# Reshaping a minibinder against a DUF7709 protein, one swap at a time

The target was a DUF7709 domain-containing protein from leotiomyceta, possibly a single domain of it: MASGPNTDLAALNSAVLGAKMPEITLPDGSKVQTGTVGALLINIRAYNEAYAAGDKGKTAKLEEAMAATLPLLDRVGMFDLFTPDEWIQGANEGRKTVGKLFKEFKAQQSS

The starting design was a 64-residue minibinder: SNEEEIRRIKREMRRLKRIIRRLVDDLKRKLEAGDIPGSYEVEAMMMRLLVEYKELAEALKRLQ

Backbone model:
Amino acid sequence: MASGPNTDLAALNSAVLGAKMPEITLPDGSKVQTGTVGALLINIRAYNEAYAAGDKGKTAKLEEAMAATLPLLDRVGMFDLFTPDEWIQGANEGRKTVGKLFKEFKAQQSS
Amino acid sequence: SNEEEIRRIKREMRRLKRIIRRLVDDLKRKLEAGDIPGSYEVEAMMMRLLVEYKELAEALKRLQ
């Protein structure tokens, strides 16, 4: 994909949602790609289905897709509100995976 | 006092969390209904509130 995280995320989000999703500008002047939370929610549901079916190839691809949302979600504070431990301690396998991926993402940032 | 400001920030953070949880449920409903324009309208509102929550969390961290 061409140029940057928002551009890559736009393509991923539009593929998941079936429609082109606009960017918005936050009060601090930064731009965020809409469809990111929506795509994550859809991919969590798909992850749970693939996990229950034992489809390791699909869960791996879904992990990559879910990980792609993490830089934006971290920037806007999603994991300040819903802490990674809250995601991990639930019964929802896709949400637990997001929480683990986020901890890995933050660990890589500090290294 | 810092104690009063801490209590105020925590109260507002709880209020925002409740609103954002309802917006997540609204987003799920919009997606299930295929209402894509409605879905990004809900998400845009959610993103603005998430930034407010993050600012409060950072302010709380500075006071503790």

The binder laid two helices across a largely nonpolar site that included the target's Met21, Pro22, Val37, Leu41, Val76, Leu81 and Phe82. Polar partners were also on offer: the target's backbone from Gly35 to Gly38, at the start of a helix, and its acidic Asp80 and Glu86.

All structures here were computed, and each effect on binding was judged from a model's assessment of the predicted interface rather than measured. Every variant was made from the current lead, the best design up to that point, and compared with it.

## 1. K54D

Binder Lys54, on the second helix, hydrogen-bonded to the backbone of target Asp74 and rested against Gly77. With aspartate there, the variant scored far below the starting design and was dropped. Those contacts vanished, as did the one between binder Val51 and target Val76. The new carboxylate sat close to target Asp80, so repulsion between like charges was a likely cause.

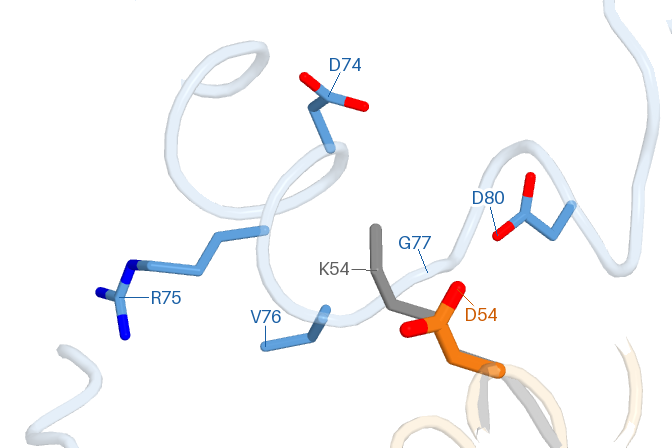
K54D near target Asp74, Gly77 and Asp80, with the old side chain in gray, the new one in orange and target residues in blue. Dashes in these pictures mark polar contacts in a single prediction; the discussion ignores those that don't recur across predictions.

## 2. Y40H

Tyr40, early in the binder's second helix, lay against target Met21 and Pro22. Histidine was predicted to be harmless but no help, so tyrosine stayed. The smaller ring kept target Pro22 and traded Met21 for Thr34, apparently an even exchange.

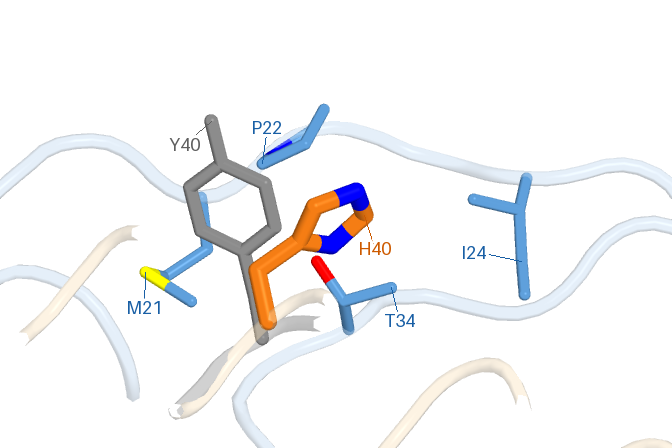
Y40H beside target Met21, Pro22 and Thr34.

## 3. K17R

On the binder's first helix, Lys17 formed a salt bridge with target Glu86, hydrogen-bonded to the Leu81 backbone and leaned on Leu81 and Phe82. Arginine scored level with the current lead and was not kept. It gave up target Phe82 but preserved the rest, suggesting that either long, positive side chain could serve.

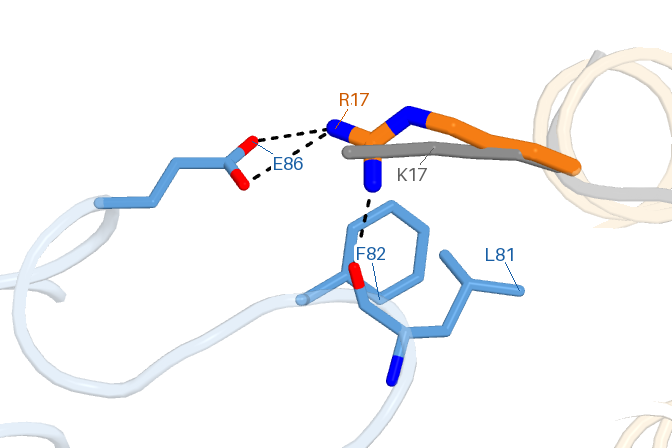
K17R with target Leu81, Phe82 and Glu86.

## 4. A57H

Ala57, late in the binder's second helix, had no consistent contact with the target. The swap to histidine was a predicted gain, and this variant became the current lead. His57 only grazed target Asp80, while binder Glu58 came near that same negative charge. Histidine can donate a hydrogen bond to a carboxylate, but these contacts did not clearly explain the gain.

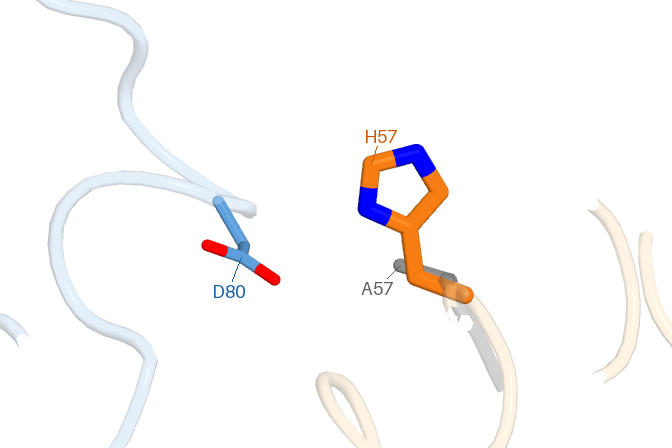
A57H next to target Asp80.

## 5. I20V

Binder Ile20 nestled against target Leu81 and Phe82. The valine variant was predicted to bind more tightly, and the swap was carried forward alongside A57H. Val20 reached both partners, while binder Lys17 recovered its starting contact with target Phe82 and its hydrogen bond to the Leu81 backbone. Trimming one carbon may have let the helix settle better on this patch.

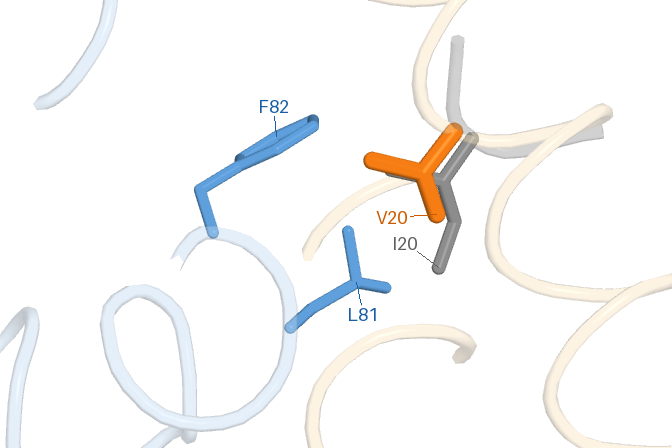
I20V facing target Leu81 and Phe82.

## 6. M47R

Binder Met47 touched the nonpolar side chains of target Leu72 and Val76. Arginine was predicted to be harmful and was discarded. It kept target Val76 and hydrogen-bonded to the Gln33 backbone, but left Leu72. Binder Ile36 and Glu43 also lost packing, and Val51 lost a backbone hydrogen bond to target Val76. A charged group probably suited this greasy spot poorly, even with a new polar partner.

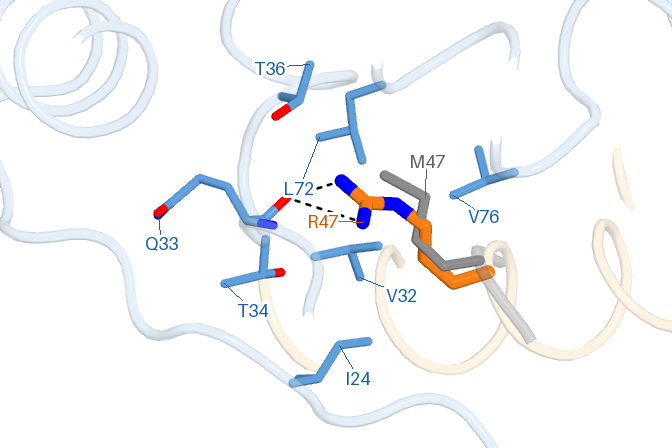
M47R among target Gln33, Leu72 and Val76.

## 7. R48L

Binder Arg48 only brushed target Leu26 and Pro27. Leucine left predicted binding about where it was, and the current lead stood. The new side chain settled against target Pro27, but this seemingly peripheral contact added little.

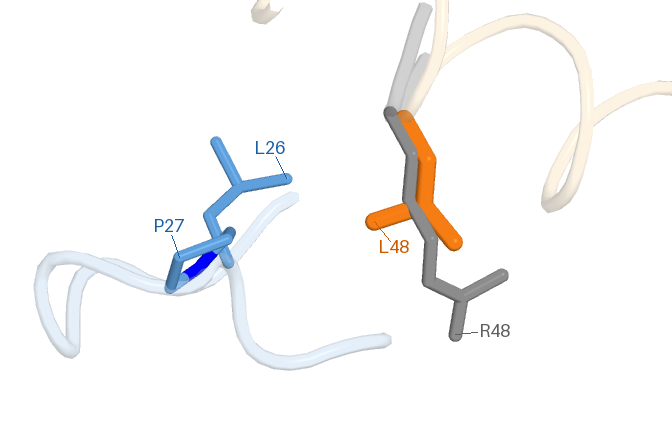
R48L alongside target Leu26 and Pro27.

## 8. L16M

Leu16, on the binder's first helix, made glancing contact with target Leu81. Methionine scored about the same and was not adopted. It was just as marginal a partner for the target, which probably explained the tie. Elsewhere, binder Arg48 came to rest on target Pro27 without evident benefit.

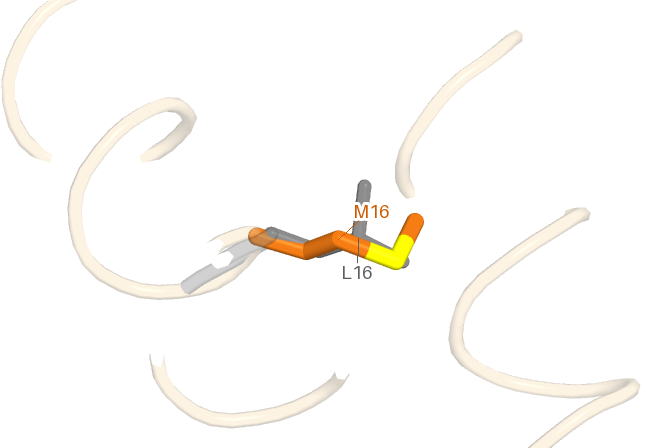
L16M, with no target residue near enough to be drawn.

## 9. L31F

Binder Leu31 sat over target Gly38. The phenylalanine variant was expected to be a weaker binder, so leucine remained. The ring touched target Leu17 and Ile42 as well as Gly38, so lost contact could not account for the result. Glycine lets a neighbouring helix approach closely, and a rigid ring may have been awkward at that distance.

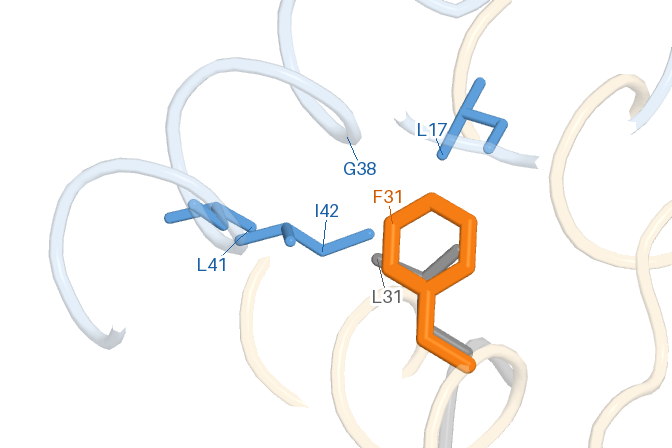
L31F near target Leu17, Gly38 and Ile42.

## 10. R48K

This swap put lysine in place of binder Arg48, which skimmed target Leu26 and Pro27. The predicted effect was neutral, and arginine stayed. Lys48 lay against target Pro27, much as leucine had. With charged and nonpolar residues scoring alike, the position appeared tolerant.

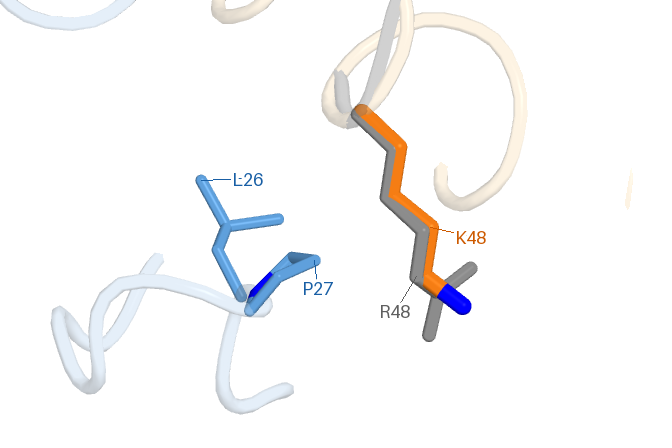
R48K beside target Leu26 and Pro27.

## 11. K54Y

In the current lead, binder Lys54 hydrogen-bonded to the backbones of target Asp74 and Arg75 and lay along Gly77 and Asp80. Tyrosine brought a large predicted loss and was set aside. It scarcely reached target Asp80, and the backbone hydrogen bond between binder Val51 and target Val76 disappeared. The bulky ring may have kept this end of the helix from seating.

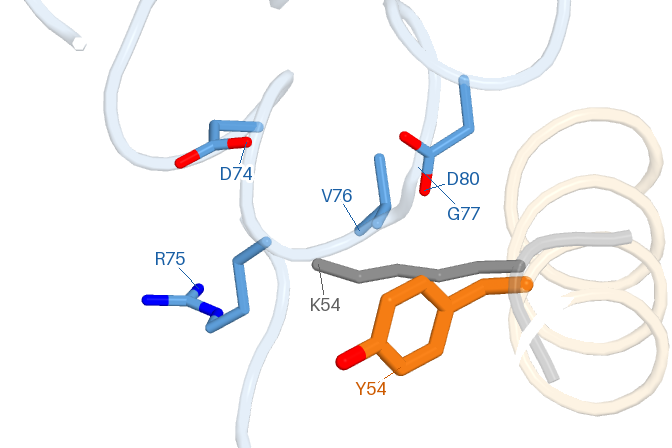
K54Y with target Asp74, Arg75, Gly77 and Asp80.

## 12. K54A

Alanine next replaced binder Lys54, the partner of target Asp74, Arg75, Gly77 and Asp80. The variant scored on a par with the current lead, which was retained. Ala54 made only faint contact with target Asp80, and binder Val51 lost its hold on target Val76, though binder Val24 picked up target Leu41. Lysine's hydrogen bonds thus seemed dispensable. Aspartate and tyrosine had probably suffered from what they introduced, negative charge and bulk.

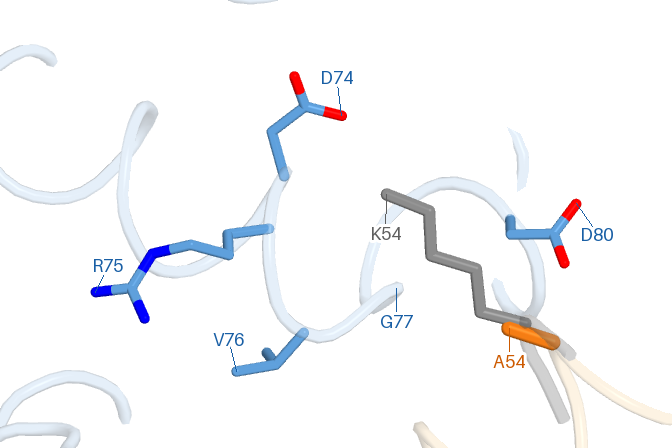
K54A near target Asp74, Val76 and Asp80.

## 13. Y53L

Binder Tyr53 covered target Asp80 and Leu81. With leucine, the design was predicted to bind far more weakly, and tyrosine was kept. Leu53 touched only target Leu81. Binder Lys17 also lost its salt bridge, and binder Val51 and Lys54 lost hydrogen bonds to target Val76 and Asp74, respectively. The broad ring, with its polar tip, seemed to support the contacts around it.

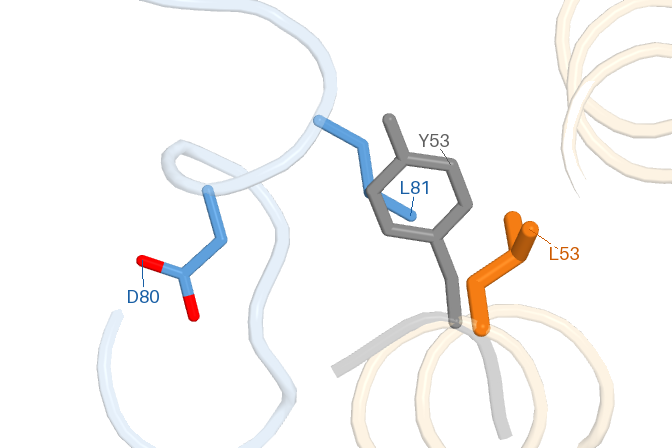
Y53L against target Asp80 and Leu81.

## 14. L27F

Binder Leu27 fitted against target Val37 and Leu41. Phenylalanine scored below the current lead and went no further. The ring kept both partners and added target Gly38, but binder Leu31 lost that glycine, and contacts shifted at binder Lys17, Met47 and Leu50. As at position 31, extra bulk probably disturbed an already close fit.

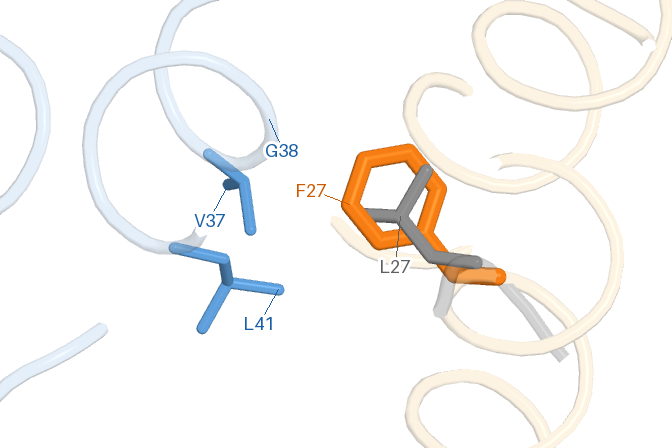
L27F facing target Val37, Gly38 and Leu41.

## 15. K54H

Histidine took the place of binder Lys54, which reached the backbones of target Asp74 and Arg75. The result was a predicted loss, leaving the current lead unchanged. His54 hydrogen-bonded to target Asp80, but binder Val51 parted from target Val76 and binder Met47 from target Leu72. Taken with tyrosine and alanine, this suggested that rings fitted poorly here, the smaller one costing less.

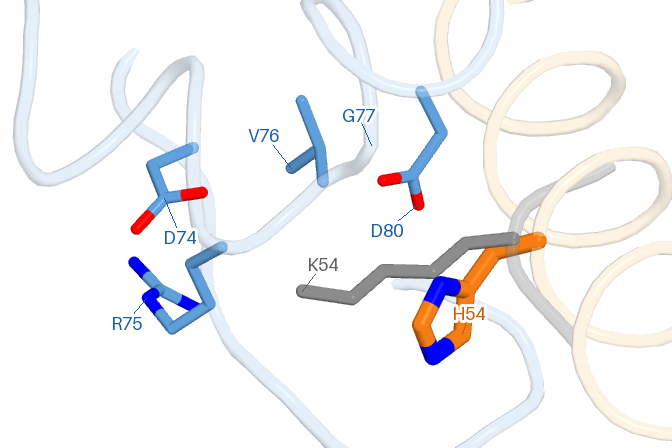
K54H beside target Asp74, Arg75 and Asp80.

## 16. L16W

Binder Leu16, just within reach of target Leu81, was swapped for tryptophan. The change was predicted to be harmful and was not retained. Trp16 likewise only grazed target Leu81, so the contacts offered no explanation.

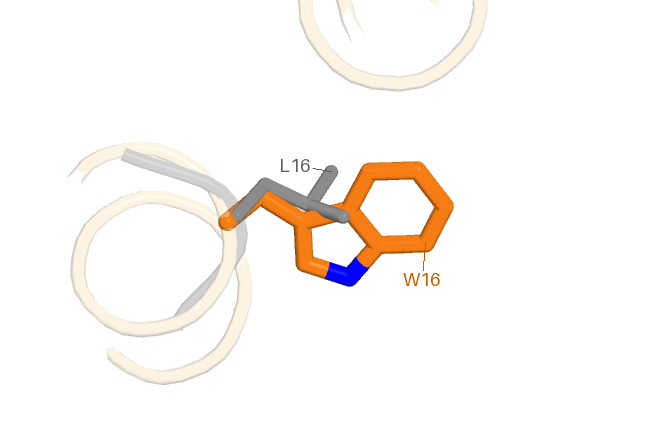
L16W, with no target residue close enough to appear.

## 17. E43D

Binder Glu43 lay against target Thr34, Gly35 and Val37 and hydrogen-bonded to the backbone from Gly35 to Val37. The aspartate variant was expected to be a weaker binder, so glutamate stayed. Asp43 kept those bonds and added target Gly38, yet lost the packing with Val37. Binder Ile36 also left target Met21. Either carboxylate suits the free amide groups at the start of a helix, but the shorter one may have pulled the binder out of position.

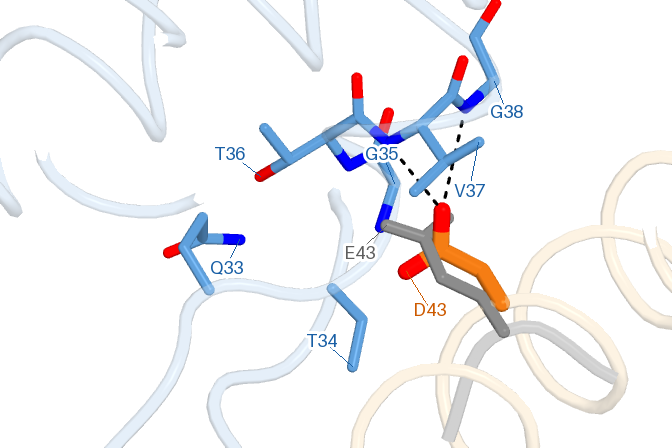
E43D at the target stretch from Gln33 to Gly38.

## 18. Y40I

In the current lead, binder Tyr40 contacted target Met21, Pro22 and Thr34. The isoleucine variant scored above it and took over as the current lead. Ile40 kept the same partners, while binder Arg48 gained target Pro27 and binder Met47 lost target Leu72. Since histidine had made no difference earlier, a compact, fully nonpolar side chain may have suited this patch better than either ring.

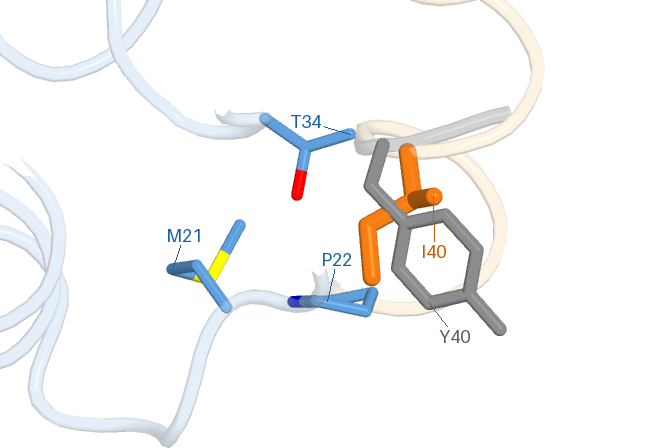
Y40I with target Met21, Pro22 and Thr34.

## 19. A44S

Binder Ala44 lightly touched target Ile24. Serine was predicted to be harmless but offered no gain, so alanine remained. Ser44 brushed target Ile24 and Thr34, and its hydroxyl apparently found no hydrogen-bond partner on the target.

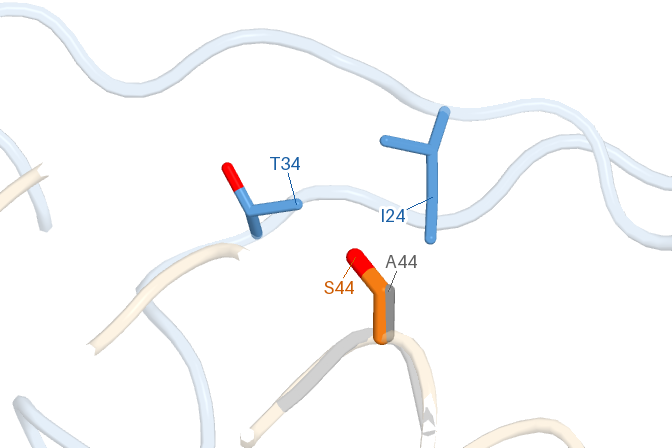
A44S near target Ile24 and Thr34.

## The final design and what the target favored

The best design carried I20V, Y40I and A57H: SNEEEIRRIKREMRRLKRIVRRLVDDLKRKLEAGDIPGSIEVEAMMMRLLVEYKELHEALKRLQ

It scored far above the starting design, and its interface was predicted with confidence. In this model, binder His57 hydrogen-bonded to target Asp80.

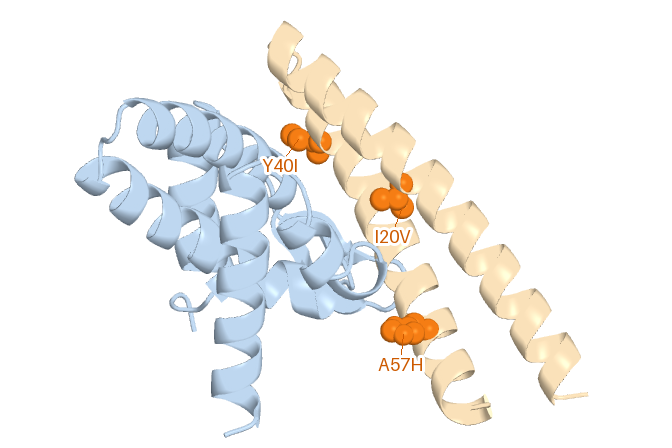
The final complex, with the target in pale blue, the binder in pale orange and the side chains changed from the start as orange spheres.

The predictions favored moderately sized nonpolar side chains across the binder's face: Val20 against target Leu81 and Phe82, Leu27 and Leu31 along the target helix from Val37 to Ile42, Ile40 on target Met21 and Pro22, and Met47 by target Val76. Binder Leu50 and Val51 added to this surface but were never varied.

Around that core, the models preferred binder Glu43 for reaching the target backbone at Gly35 to Gly38, Tyr53 over target Asp80 and Leu81, and His57 beside target Asp80. Lysine or arginine served at binder position 17, opposite target Glu86, and lysine or alanine at 54. Position 48 accepted both alternatives tried.

The predictions argued against large rings at binder positions 16, 27 and 31, a ring or negative charge at 54, arginine at 47, and shorter side chains at 43 and 53. Several of those swaps made new contacts and still scored lower, so this target seemed to reward side chains that fitted without unsettling their neighbours.